User: What surface of the target, a thioredoxin from an unclassified Acidobacteriota bacterium, does this 77-residue minibinder cover?

Target: MLELFDKTFDDTVSKTKGLILIDCYSEDCPPCQALEPILDKLKMEFSGRVTFFKLNVLKNPDMMGRFSLFSVPTLLFIYQGKPIAEIIGAFPEKTIHLKMQSLLEGIPEFQVD

Starting binder: QRFSKDEFIEFIKEELKKIGLNPDDFTLEVKDKDDRYYLKVSRKDDDLLSVYFLFGKDADAESVDRAVEIIKRVFKR

This is the structural model for those sequences.
Amino acid sequence: MLELFDKTFDDTVSKTKGLILIDCYSEDCPPCQALEPILDKLKMEFSGRVTFFKLNVLKNPDMMGRFSLFSVPTLLFIYQGKPIAEIIGAFPEKTIHLKMQSLLEGIPEFQVD
Amino acid sequence: QRFSKDEFIEFIKEELKKIGLNPDDFTLEVKDKDDRYYLKVSRKDDDLLSVYFLFGKDADAESVDRAVEIIKRVFKR
């Protein structure tokens, strides 16, 4: 999973098509660590539809403030440069999967022909 | 407003009571690192779900109100 930084956030997001999931985390965060294997599995399953990034909130204060990232873990969903959803806290894979699928159904690029 | 570690924990407990939650049902741990308070919240009988809140030591009432609302939402039975 690629890291985002204050200086690279806007350029990277603007060049990324489709749904973006950002794993907003901090160091020494056991629930953040518990999400890692879940997100690795979901990254493989949603390859080509969802692009996954990581953001260390305490090392990136501009993004922390801009998106109000005052609790971790937070999964931030971005579409066309805009935040469209979030999941706060470490939830089971099934809950995250259902949220991702629901968001994709609302995006014209991924609707059934 | 600057809080000591103990003052901060007591403030969180009082806000939990105001919304009908029993603070004794939760583990509330504060870590002091890099000029911030990290508040870890989990239920004592189910610590699989936890959230870390990231406060400055001069946290205001709005940031505490936001945290308590998140606690209510995340740990709702």

Expert: It covers the patch around the target's Cys29, Pro30 and Pro31, along with Leu58, Met64, the loop from Phe70 to Val72, and Ile88 and Ala90. The binder's third strand pairs with that loop, with backbone hydrogen bonds from Tyr52 to the target's Val72 and from Leu54 to its Phe70. All structures and binding effects described here are computed, with none measured.

User: What does Y52K do to the starting binder?

Expert: It is predicted to impair binding. Tyr52, on the third strand, lies against the target's Cys29, Pro30, Pro31 and Val72. The lysine variant has no reliable pose, so its contacts are unknown, but a positive charge may be hard to accommodate among these largely nonpolar groups.

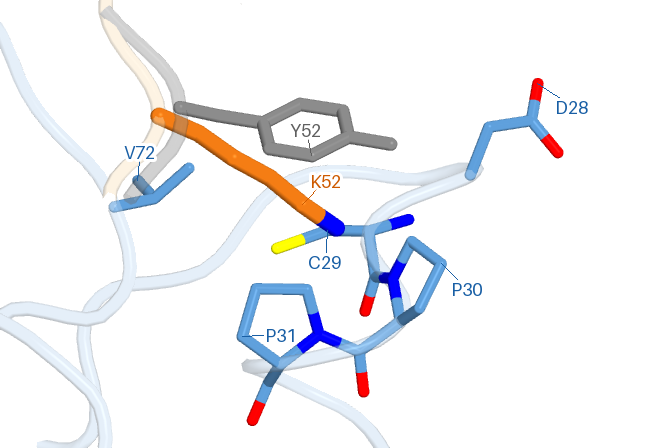
Y52K laid onto the starting pose near the target's Cys29, Pro30, Pro31 and Val72, with the old side chain gray, the new one orange and target residues blue. These views use one predicted model apiece and draw its polar contacts as dashes; some don't hold up in repeat predictions, and the text doesn't count them.

User: How does V51S/R66M fare?

Expert: The pair comes out behind in the prediction. Val51, on the third strand, only grazes the target's Ser71, Val72 and Gly89, while Arg66, on the second helix, brushes its Ser68 and Phe70. The variant cannot be placed with confidence. Serine favors strands less than valine does, which could matter, but either mutation might be responsible.

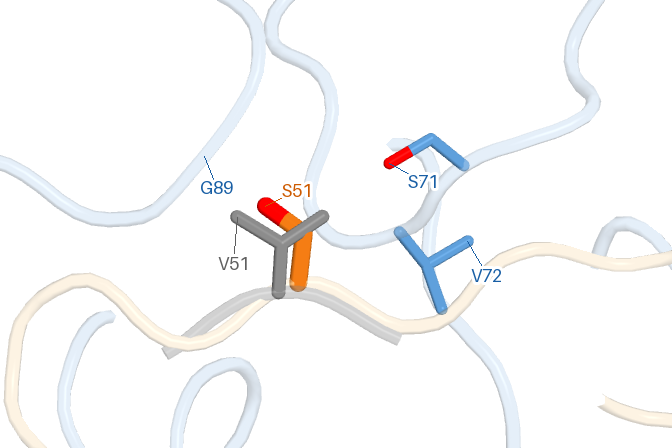
V51S beside the target's Ser71, Val72 and Gly89.

User: And Y52F?

Expert: Predicted binding is essentially unchanged, so the starting binder remains the current lead. Phenylalanine still rests on the target's Cys29, Pro30 and Pro31 and keeps the backbone bond to Val72, though it no longer packs against that residue. The binder's Val51 settles onto the target's Gly89. The tyrosine hydroxyl apparently contributes little.

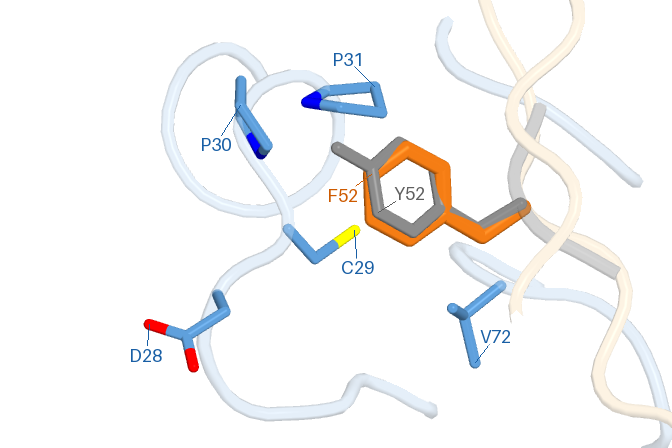
Y52F near the target's Cys29, Pro30, Pro31 and Val72.

User: What happens with L49R?

Expert: This variant is predicted to bind better and becomes the current lead. Leu49, in the loop before the third strand, sits against the target's Ala90, whereas arginine reaches Phe91. Its long side chain can lie along an aromatic ring while leaving the charge exposed to water.

Nearby, the binder's Ser50 gains a backbone hydrogen bond to the target's Ala90 and contact with Pro31, and Val51 meets Gly89. Part of the benefit may therefore come from a better seated backbone.

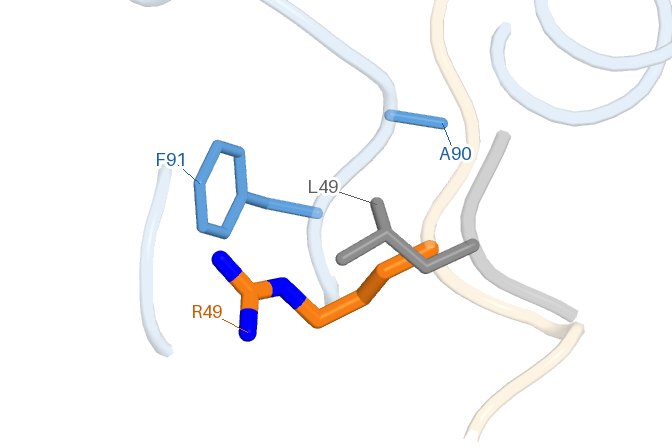
L49R with the target's Ala90 and Phe91.

User: With Arg49 in place, what about R36S?

Expert: R36S is predicted to impair binding. Arg36, on the second strand, leans on the target's Leu58. Serine is probably too short to cover that leucine, although the variant yields no dependable pose to confirm it.

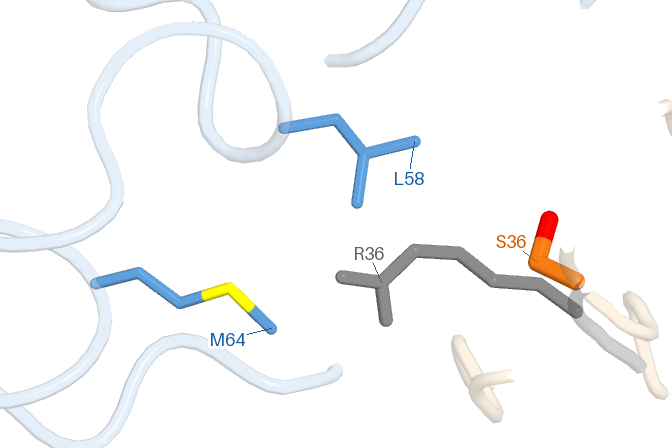
R36S near the target's Leu58 and Met64.

User: Where does L48K/Y52H land?

Expert: Behind the current lead in the prediction. The binder's loop residue Leu48 only skims the target's Ala90, while Tyr52 now rests on Pro30 and Pro31 and retains its backbone bond to Val72. The mutations add a charge to the loop and put a smaller, more polar ring on the strand. The resulting pose is uncertain, and their effects cannot be separated.

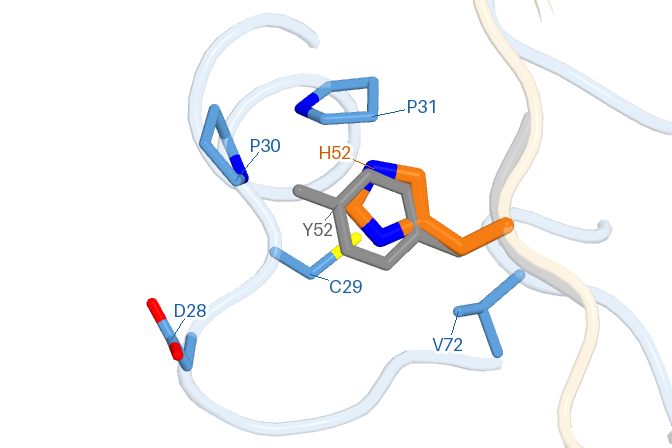
Y52H near the target's Cys29, Pro30, Pro31 and Val72.

User: What is the result of F53T?

Expert: The variant is predicted to bind worse. Phe53 lies against the target's Ser71, between the binder residues that hydrogen-bond to Val72 and Phe70. Threonine suits a strand but offers much less surface than a phenyl ring. Lost coverage is a plausible cause, though no trustworthy pose emerges.

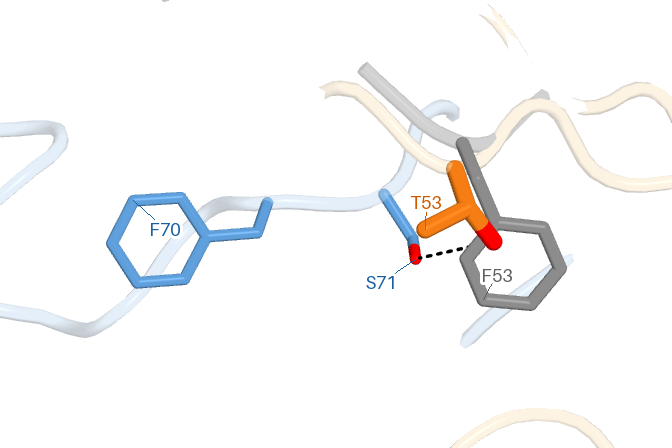
F53T beside the target's Phe70 and Ser71.

User: How about R36G?

Expert: It comes out behind in the prediction, with no well-defined pose. Glycine removes the side chain that covers the target's Leu58 and may also loosen the binder's second strand. As with serine, lost reach could explain the outcome.

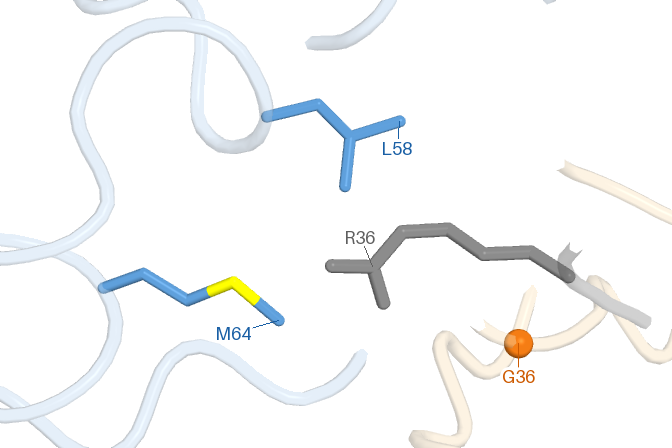
R36G near the target's Leu58 and Met64.

User: What does L54A do?

Expert: It is predicted to impair binding severely. Leu54, on the third strand, nestles among the target's Leu58, Met64, Phe70 and Val72. Alanine could still make the backbone bond to Phe70, but its methyl group would leave much of this hydrophobic pocket empty. The variant has no convincing pose, which is consistent with losing an anchor.

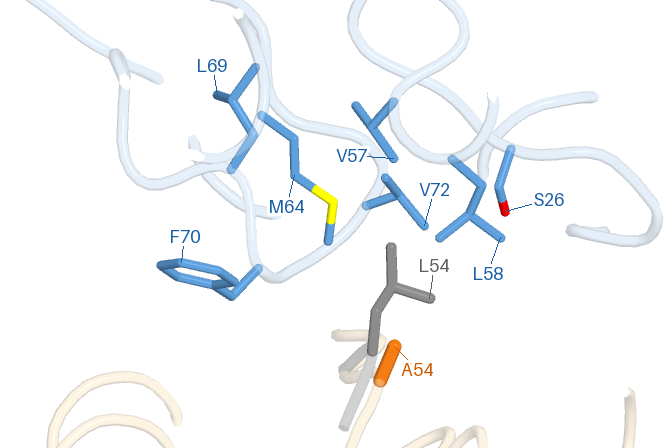
L54A laid onto the current lead's pose among the target's Leu58, Met64, Phe70 and Val72.

User: And R36K?

Expert: Lysine is predicted to bind worse than arginine here, and its variant cannot be positioned reliably. It keeps the charge and much of the length, so those alone seem insufficient. Taken with serine and glycine, this suggests that arginine's full reach or flat guanidinium group matters, whether against the target's Leu58 or within the binder itself.

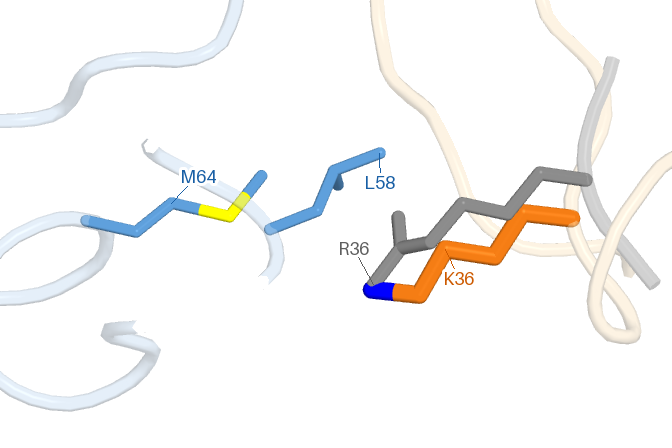
R36K near the target's Leu58 and Met64.

User: What comes of K33R?

Expert: The prediction is about level, and the current lead keeps Lys33. This residue on the first strand forms a salt bridge with the target's Asp28. Arginine preserves the bridge and adds some packing against the same aspartate, to no clear benefit. Either positive side chain seems to serve.

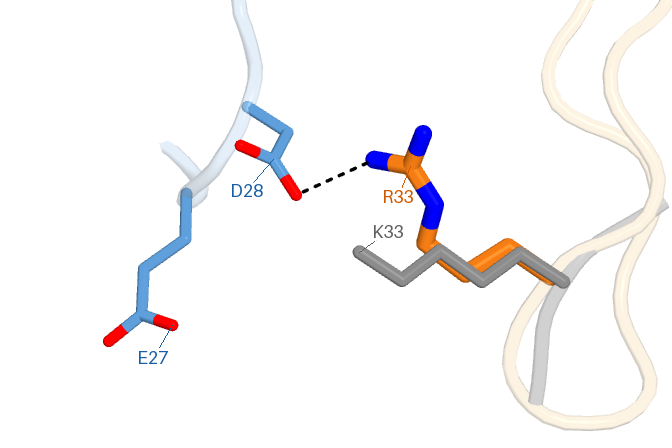
K33R beside the target's Glu27 and Asp28.

User: How does Y52Q compare?

Expert: It comes out far ahead in the prediction and joins Arg49 in the current lead. Tyrosine rests on the target's Pro30 and Pro31, whereas glutamine packs against Cys29 and hydrogen-bonds to the backbone of Asp28. The backbone bond to Val72 remains. Elsewhere, the binder's Lys40 gains contact with the target's Pro31, and Leu48 with Pro92.

A slim, neutral amide may satisfy the target's backbone while letting the surrounding surfaces close together. Polarity alone seems insufficient, since lysine is unfavorable here, as is the pair containing histidine.

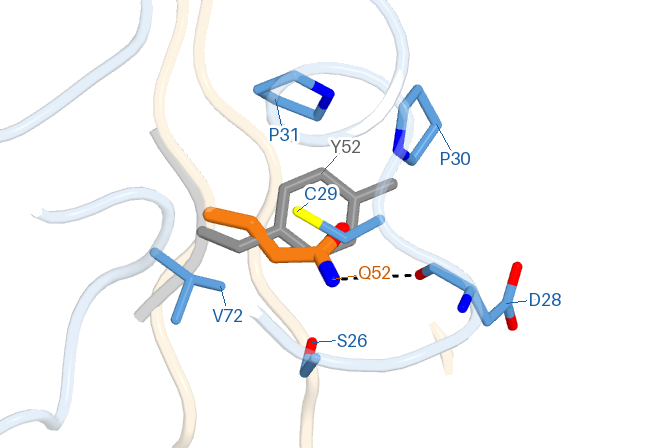
Y52Q among the target's Asp28, Cys29, Pro30, Pro31 and Val72.

User: On that background, what does F53I do?

Expert: It is predicted to make binding much worse. Where phenylalanine packs against the target's Ser71, isoleucine makes only glancing contact with Ser71 and Phe70. The binder's Gln52, Arg66 and Ile70 pick up packing on the target's Val72, Phe70 and Ser71, respectively, but Lys40 loses Pro31 and Leu48 loses Pro92. This suggests that the binder shifts when the ring is gone, and that the new contacts do not compensate.

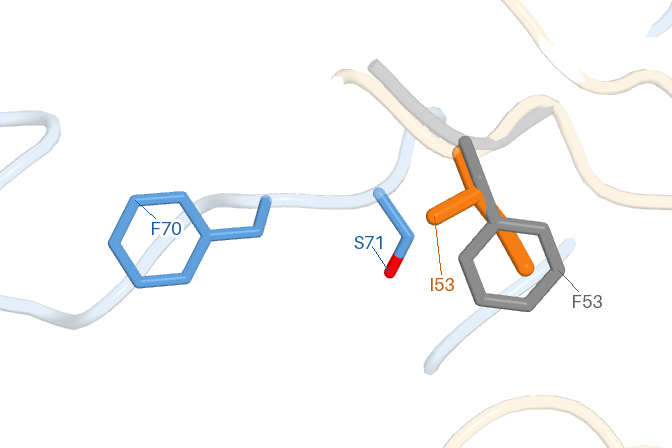
F53I beside the target's Phe70 and Ser71.

User: And the combination V51T/F53I?

Expert: It falls far behind in the prediction, without a credible pose. In the current lead, Val51 sits on the target's Gly89 and Phe53 on Ser71. Threonine keeps valine's shape but swaps a methyl for a hydroxyl. Because F53I alone carries a large penalty, this shows little about V51T except that it provides no rescue.

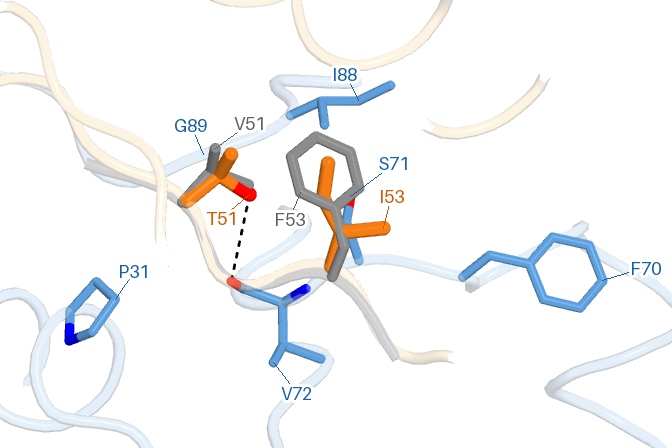
V51T/F53I near the target's Phe70, Ser71, Val72 and Gly89.

User: What about F53V?

Expert: This variant is predicted to bind far worse. Valine gives up the ring's packing on the target's Ser71 and only brushes it and Phe70. The binder's second helix gains contacts, with Arg66 on the target's Phe70, Ile70 on Ser71 and Arg73 on Ile88, while Lys40 loses Pro31. Threonine, isoleucine and valine all branch close to the backbone, and apparently none can replace the broad face of phenylalanine.

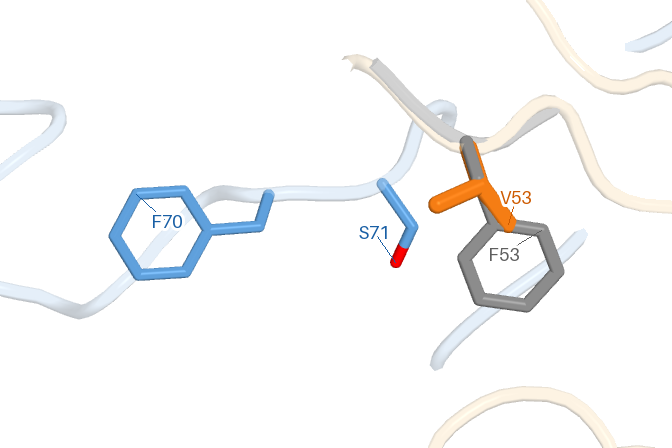
F53V beside the target's Phe70 and Ser71.

User: What is the effect of L48I/A59V?

Expert: Together they are predicted to improve binding, and both enter the current lead. In the binder's loop, Leu48 contacts the target's Pro92, while isoleucine contacts Phe91 as well, so its different branching may fit these rings better. Position 59, in another loop, has no lasting target contact as either alanine or valine. The new packing makes L48I a tempting explanation, but neither mutation appears alone, and Val59 could act through the binder's fold.

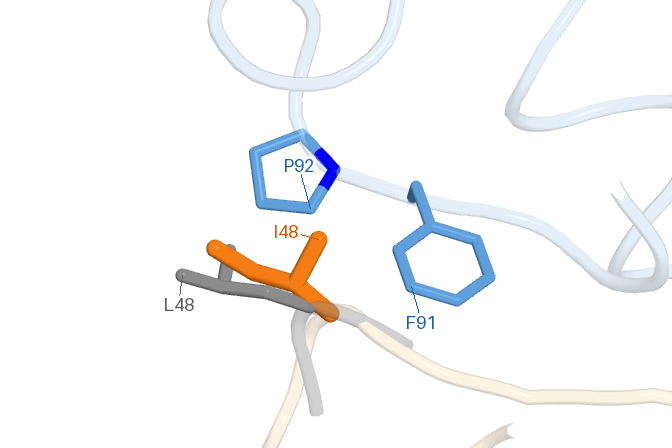
L48I with the target's Phe91 and Pro92.

User: Which design is best overall?

Expert: The one carrying L48I/L49R/Y52Q/A59V. It is predicted to bind far better than the starting binder, and its interface is modelled with confidence.

Final binder: QRFSKDEFIEFIKEELKKIGLNPDDFTLEVKDKDDRYYLKVSRKDDDIRSVQFLFGKDVDAESVDRAVEIIKRVFKR

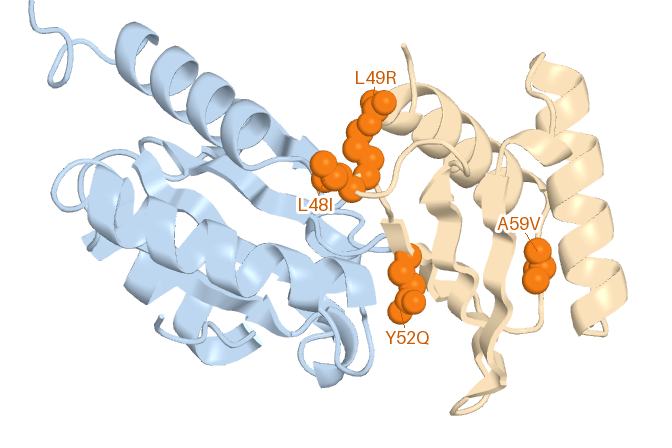
The whole final complex, with the target pale blue, the binder pale orange and side chains that differ from the start as orange spheres.

User: What does this target want from a binder?

Expert: The predictions favor backbone pairing, from the binder's Ser50, Gln52 and Leu54 to the target's Ala90, Val72 and Phe70. Along this stretch, they favor a neutral amide at position 52 to reach the backbone of the target's Asp28, an aromatic ring at 53 over Ser71, and a bulky hydrophobic side chain at 54 for the pocket by Leu58 and Met64.

Around that core, they favor arginine at binder position 36 against the target's Leu58, arginine at 49 against Phe91, and possibly isoleucine at 48 against Phe91 and Pro92. Lysine and arginine do equally well at 33, opposite Asp28. The final model also has the binder's Ile70 and Val74 on the target's Ile88, and Arg73 in a salt bridge with Glu86, though no variant tests these positions.

The predictions argue against lysine at binder position 52, threonine, valine or isoleucine at 53, alanine at 54, and serine, glycine or even lysine at 36.